Nanobody variants against the acetolactate synthase small subunit

The starting design was a 125-residue nanobody with no reliably predicted position on its target, the small subunit of a bacterial acetolactate synthase. All structures and outcomes here were computed, and none was measured in an experiment. Residues are numbered sequentially along each chain, not by an antibody scheme.

Target sequence: MADTLGKSELEVIKPQKREIRKGQVRKHIITVKVRNEMGVLARIATLIAGKGYNIEGLSVGETHEKGISRMTIEVIGDDIVIEQVVKQLRRLIDTLKVSDLTDVPHVERELALIKVYTPSSRARDEVLRITEIFRGKVVDVSPDTYTIEVTGDEDKINAMIELLKPFGIKEMARTGKVAMRREMSIKEEENE

Starting nanobody: DVQLVESGGGLVQPGGSLRLSCAASGFTFSSATMGWFRQAPGKEREFIGAIFGAVDSTYYAVSEKGRFTISRDNSKNTLYLQMNSLRPEDTAVYYCAADTKGIFNAERPEEWDYWGQGTLVTVSS

This is the structural model for those sequences.
Amino acid sequence: MADTLGKSELEVIKPQKREIRKGQVRKHIITVKVRNEMGVLARIATLIAGKGYNIEGLSVGETHEKGISRMTIEVIGDDIVIEQVVKQLRRLIDTLKVSDLTDVPHVERELALIKVYTPSSRARDEVLRITEIFRGKVVDVSPDTYTIEVTGDEDKINAMIELLKPFGIKEMARTGKVAMRREMSIKEEENE
Amino acid sequence: DVQLVESGGGLVQPGGSLRLSCAASGFTFSSATMGWFRQAPGKEREFIGAIFGAVDSTYYAVSEKGRFTISRDNSKNTLYLQMNSLRPEDTAVYYCAADTKGIFNAERPEEWDYWGQGTLVTVSS
């Protein structure tokens, strides 16, 4: 953005929709298997932030293996820099496996809780109908709101959010993605 | 250019009624979420209520239940606030607000894209 006072349109003109094929900024899904050591999560987040890319989503949880956690990191960046980030993550002593699932067949799921204004019976009926279409569940009610649980991939969650926005969304919480390779097409990761 | 122009403010006696109008331009009025706020001297801007574009549903702050009614006329691009049983505590500058992007938590002033300049309502004997 320019410092000049008469250039309010420049923020709108900045090409946010402009995509270039090589070095194109896009969404990447990276999974990291890590030891549960003090500070490991902070080191991974600092590495990615230090490269100047936005972490759009992050989930972490223990696995079935004692002392081992899995992270799913959703980051926006170009392919070249993300390749470097993956290589650097693999060098960290506490990382056991790093996988870039972006172009690999995978499953992904996210849970969202969405609190929607429903002060009239018409609004309540419409929101319930949308909830049923997306196979969500009403998990809380008040005189003026419904809270809806929905689980799915990003496209499903975002589509539901867009349909609910005109009613007003009072509050929303999303877990971030959990992602895992599909078994139909088995490709070994570089750090086998 | 988005413009919101409030009118209808003035001096009214306790127990009286007043209808405020907000003339809107520069956006698709019928699909927008519109709201009313007020600001008394020395206080923060307070949410009164909103009308959401999807089904014209209205939502009111708990403190204003029953006395105030929000409506709109899409053919005139005008939002209304009908205020009844006015009290001296209702003395404030009343603001119209609009959101065109989808609003999270309508009660928060920082969530609203556009604001009018306000109209003064004074309730006194």

Step 1 changed the binder's glycine 53 to proline, in CDR2, and the design ranked far higher. The nanobody now took a defined pose, with Pro53 against target Pro166. Proline restricts a backbone that glycine leaves flexible, so it may have held the loop in a suitable shape. This variant became the incumbent.

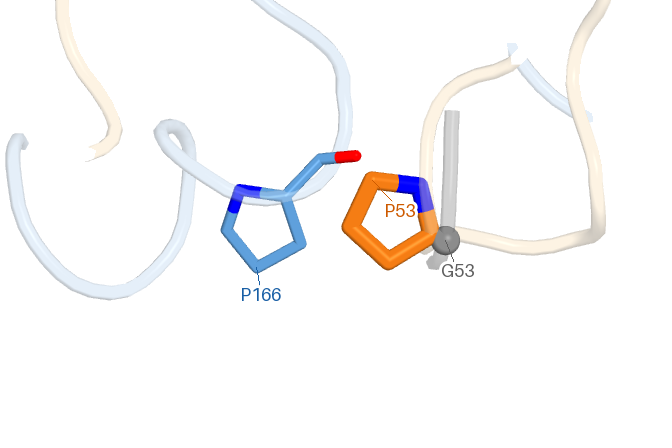
Glycine 53 to proline, with the old residue in gray, the new one in orange and target Pro166 in blue. These views use one predicted model apiece and draw its polar contacts as dashes; the text counts only contacts that most of the models share.

Step 2, proline 53 to leucine, ranked far below the incumbent. Leu53 made no lasting contact, and neighbouring Ala54 lost its hold on target Pro166 and Phe167. Binder Phe52 and Val55 reached Pro166 instead, and Val55 gained a backbone hydrogen bond to target Arg122, but these did not compensate.

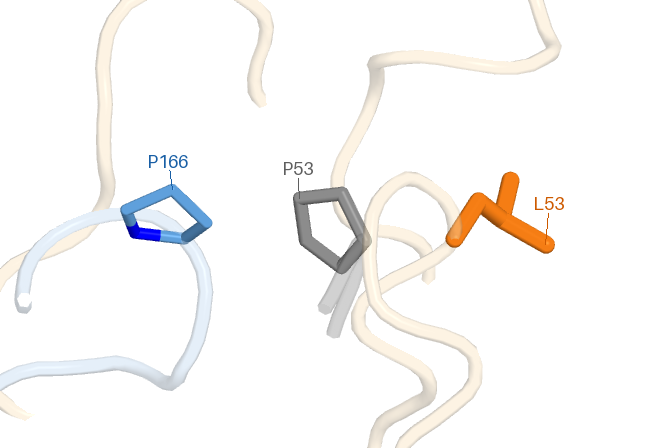
Proline 53 to leucine, beside target Pro166.

In step 3, alanine 54 to aspartate and glutamate 107 to serine made the modelled interface deteriorate sharply. Ala54 had touched target Pro166 and Phe167 and shared a backbone hydrogen bond with Pro166. Glu107, in CDR3, had formed a hydrogen bond to target Tyr117 and a salt bridge with Lys170. The variant could not be placed reliably, and either mutation might have been responsible.

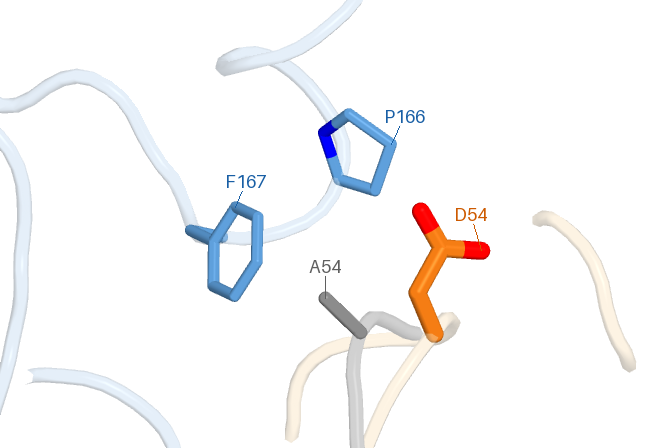
Alanine 54 to aspartate, overlaid on the earlier pose by target Pro166 and Phe167.

Step 4 paired valine 55 to isoleucine with glutamate 107 to leucine and ranked much lower, with an uncertain pose. Val55 had rested on the target's helical Arg122 and Ala123. Isoleucine may have crowded them, and leucine cannot form a salt bridge, but the effects were not separated.

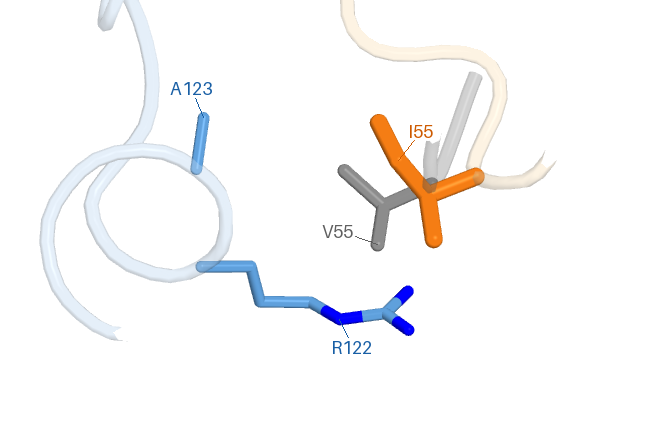
Valine 55 to isoleucine, overlaid on the earlier pose by target Arg122 and Ala123.

Step 5, asparagine 105 to tyrosine with glutamate 107 to leucine, also ranked far lower. Asn105 had only grazed target Tyr117, Ile169 and Lys170. Adding a bulky ring there while removing the nearby charge left no dependable pose.

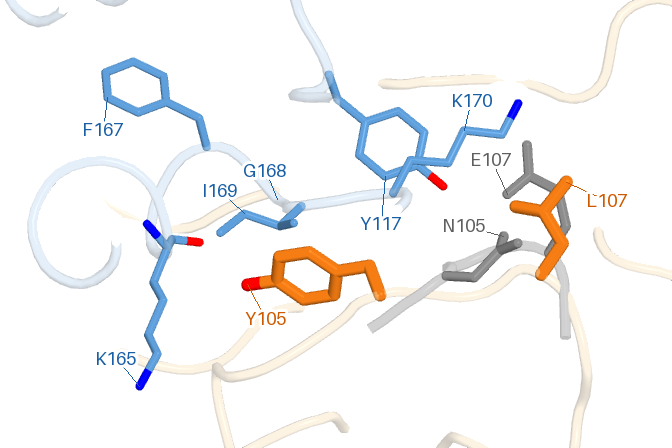
Asparagine 105 to tyrosine and glutamate 107 to leucine, overlaid on the earlier pose near target Tyr117, Ile169 and Lys170.

With alanine 54 to isoleucine and aspartate 99 to asparagine in step 6, the modelled interface deteriorated greatly. Ile54 still touched target Pro166 but lost the backbone hydrogen bond and the contact with Phe167, despite a new backbone bond elsewhere between binder Ile103 and target Ile169. Position 99, in CDR3, made no stable contact before or after. Bulk at 54 is a plausible cause, though an indirect effect of Asn99 cannot be excluded.

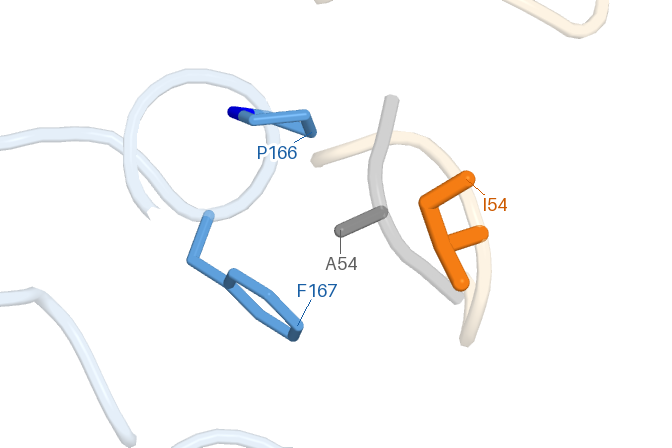
Alanine 54 to isoleucine, beside target Pro166 and Phe167.

Step 7 changed alanine 106 to lysine and ranked much lower. Ala106, in CDR3, had lain against target Tyr117 and hydrogen-bonded to it through its backbone. The pose became uncertain, perhaps because a long, charged side chain did not fit so close an approach.

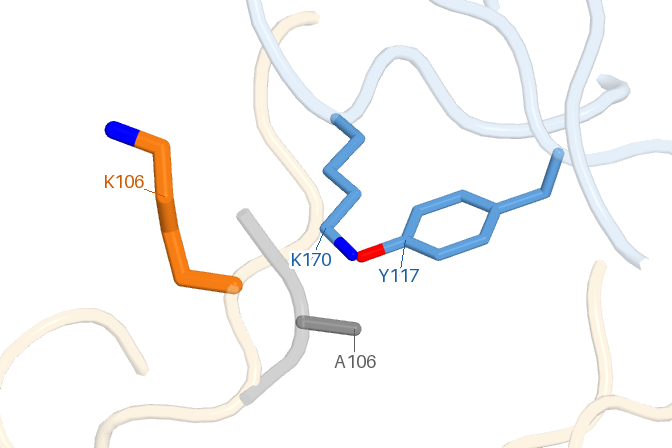
Alanine 106 to lysine, beside target Tyr117 and Lys170.

Proline 53 to lysine with tyrosine 59 to phenylalanine, step 8, ranked far lower. Tyr59, in CDR2, had packed against target Tyr117, Pro119 and Asp144, and Pro53 against Pro166. No clear pose remained. Since phenylalanine keeps the ring, losing the proline seems the likelier cause, although this step did not isolate it.

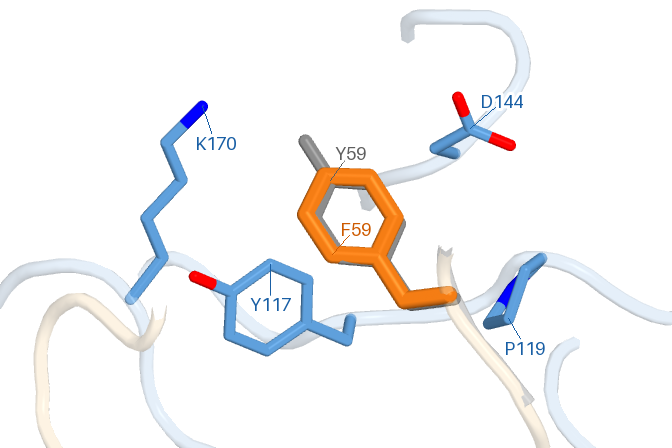
Tyrosine 59 to phenylalanine, overlaid on the earlier pose by target Tyr117, Pro119, Asp144 and Lys170.

Step 9, tyrosine 59 to isoleucine, left the ranking essentially unchanged. Ile59 kept the packing against target Tyr117 and Pro119 but no longer reached Asp144, suggesting that nonpolar contact mattered more than the ring or its hydroxyl. The incumbent kept Tyr59.

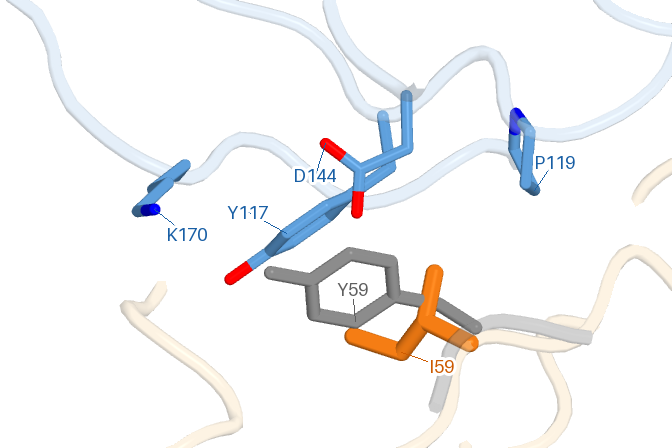
Tyrosine 59 to isoleucine, among target Tyr117, Pro119, Asp144 and Lys170.

Step 10 took alanine 54 to glycine, and the modelled interface deteriorated severely. The nanobody no longer settled in one place with confidence. Glycine removes the methyl group beside target Pro166 and Phe167 and loosens the backbone, either of which could explain this.

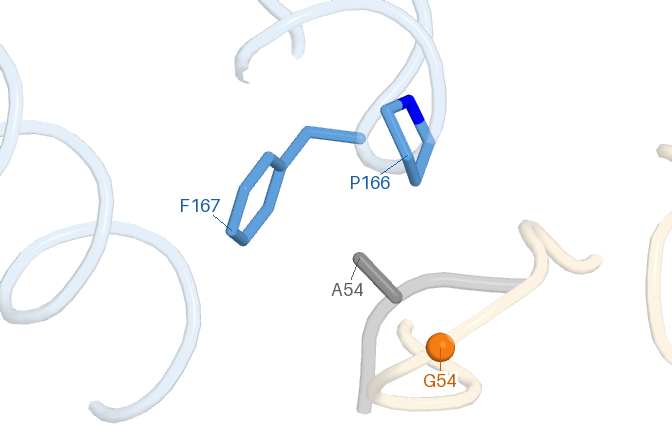
Alanine 54 to glycine, overlaid on the earlier pose by target Pro166 and Phe167.

In step 11, tyrosine 59 to glutamate and asparagine 105 to aspartate ranked far lower and gave no reliable pose. Glu59 would put a negative charge near target Asp144, where nonpolar packing had sufficed, but the added charge at 105 may also have contributed.

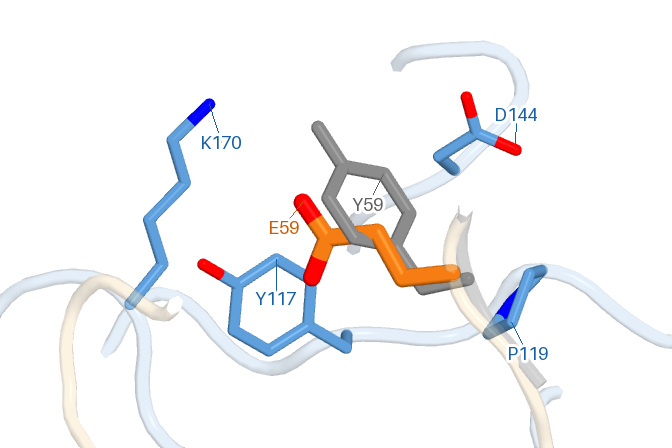
Tyrosine 59 to glutamate, overlaid on the earlier pose by target Tyr117, Pro119, Asp144 and Lys170.

Step 12 combined phenylalanine 52 to tyrosine with alanine 54 to isoleucine and ranked much lower. Phe52, in CDR2, had sat against target Tyr117, Phe167 and Gly168. The pose became doubtful, but the new hydroxyl could not be singled out, as Ile54 had already featured in a low-ranking variant.

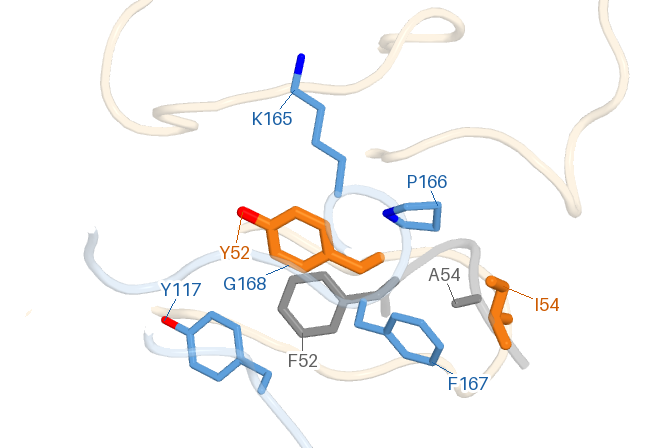
Phenylalanine 52 to tyrosine and alanine 54 to isoleucine, beside target Tyr117 and Lys165 through Gly168.

Phenylalanine 52 to leucine alone, in step 13, ranked far lower too, and left the placement unresolved. Leucine is also hydrophobic, so the patch at target Tyr117, Phe167 and Gly168 probably favored the size and flatness of a ring.

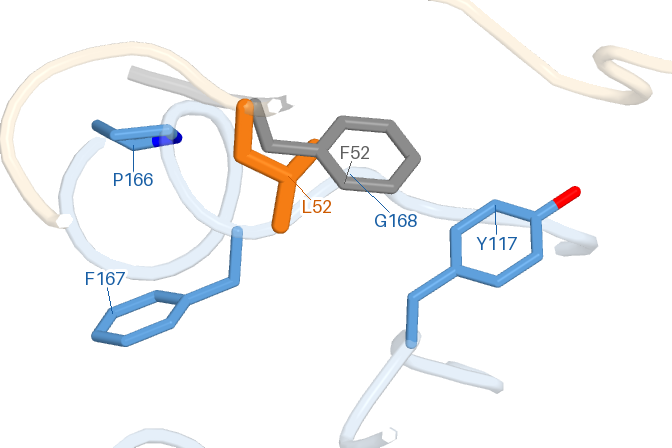
Phenylalanine 52 to leucine, overlaid on the earlier pose by target Tyr117, Pro166, Phe167 and Gly168.

Step 14 changed glutamate 107 to tyrosine, and the modelled interface deteriorated sharply, leaving no trustworthy pose. Tyrosine could not replace the salt bridge to target Lys170, and its bulk near Tyr117 may have added to the cost.

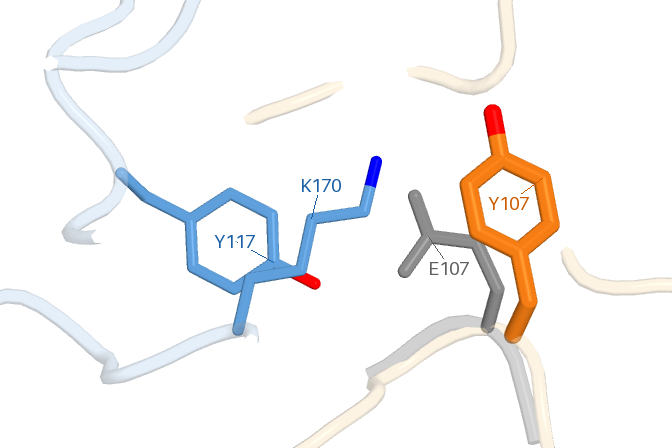
Glutamate 107 to tyrosine, overlaid on the earlier pose by target Tyr117 and Lys170.

Step 15, proline 53 to glutamate, ranked far below the incumbent. A flexible, charged residue replaced the ring that had met target Pro166, and the pose became uncertain, again suggesting that this loop relied on proline's shape.

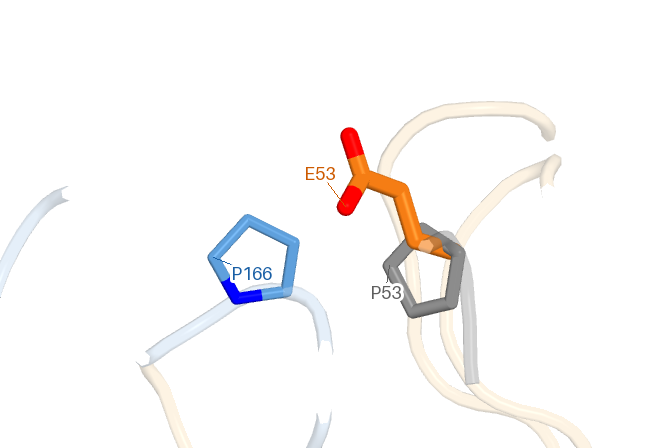
Proline 53 to glutamate, overlaid on the earlier pose by target Pro166.

Step 16 made two CDR3 mutations, glycine 102 to glutamate and isoleucine 103 to glycine, and ranked much lower. Gly102 had brushed target Lys165, while Ile103 had packed against Ile161, Lys165 and Ile169. Removing that hydrophobic side chain could explain the lack of a firm pose, as could altering the loop at 102.

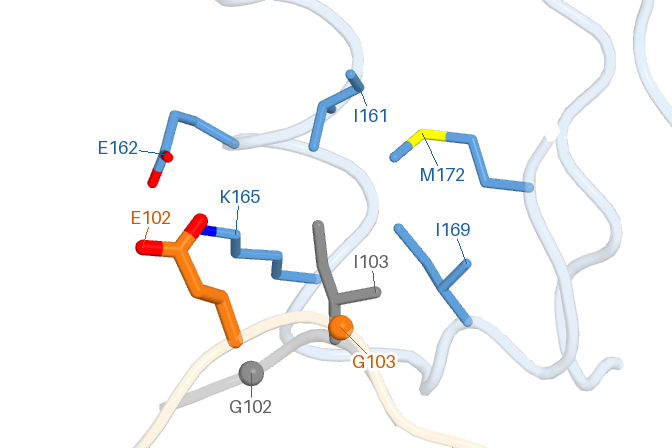
Glycine 102 to glutamate and isoleucine 103 to glycine, overlaid on the earlier pose near target Ile161, Lys165 and Ile169.

Step 17 changed phenylalanine 104 to isoleucine and asparagine 105 to threonine, and the modelled interface improved. Both old residues had merely skimmed target Tyr117, Ile169 and Lys170. Now the backbone of Ile104 hydrogen-bonded to Tyr117 and to the backbone of Ile169, and Thr105 bonded to the backbone of Lys170. Binder Gly102 also gained a backbone bond with Ile169, while Ala106 lost its packing and Glu107 its hydrogen bond with target Tyr117. The two β-branched residues may have favored an extended loop along the target's backbone, though neither could be credited alone. This variant became the incumbent.

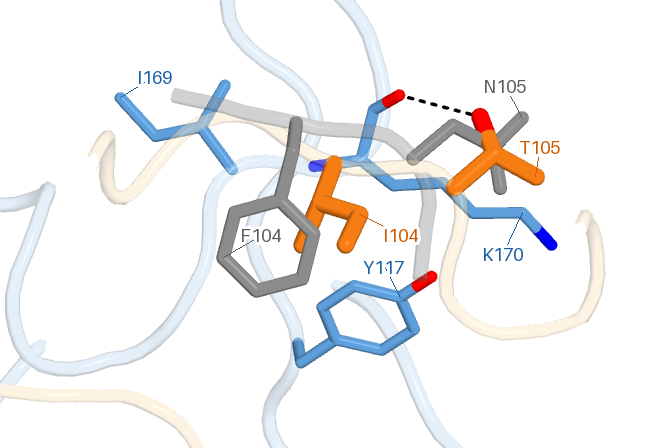
Phenylalanine 104 to isoleucine and asparagine 105 to threonine, beside target Tyr117, Ile169 and Lys170.

The best design overall carried Pro53, Ile104 and Thr105. It ranked far higher than the start, and its interface was predicted with confidence.

Final nanobody: DVQLVESGGGLVQPGGSLRLSCAASGFTFSSATMGWFRQAPGKEREFIGAIFPAVDSTYYAVSEKGRFTISRDNSKNTLYLQMNSLRPEDTAVYYCAADTKGIITAERPEEWDYWGQGTLVTVSS

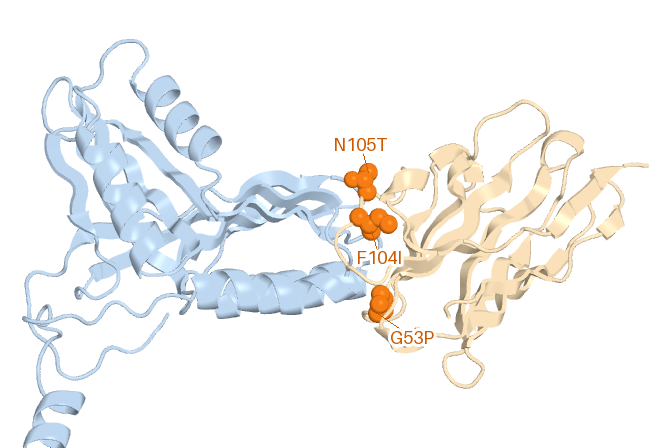
The whole final complex, with the target pale blue, the binder pale orange and side chains that differ from the start as orange spheres.

The predictions favored a binder that met this target with close packing from CDR2 and backbone hydrogen bonds from CDR3. In CDR2, that meant a phenyl ring at 52 against target Tyr117, Phe167 and Gly168, a rigid proline at 53 and a small alanine at 54 against Pro166, and tyrosine or isoleucine at 59 over Tyr117 and Pro119. Binder Val55 on target Arg122 and Ala123, and a salt bridge from framework Lys65 to target Asp144, added contacts that were never tested alone.

In CDR3, the predictions favored Ile104 and Thr105 together, bonding to target Tyr117, Ile169 and Lys170, flanked by hydrophobic Ile103 and small Ala106. Glu107 was not among the final design's main contacts, but every variant that replaced it ranked far lower. The predictions argued against replacing Pro53, and against leucine at 52, glycine at 54, lysine at 106 or tyrosine at 107. Larger residues at 54, an acid at 59 and glycine at 103 also looked unfavorable, though they were tried only in paired mutations.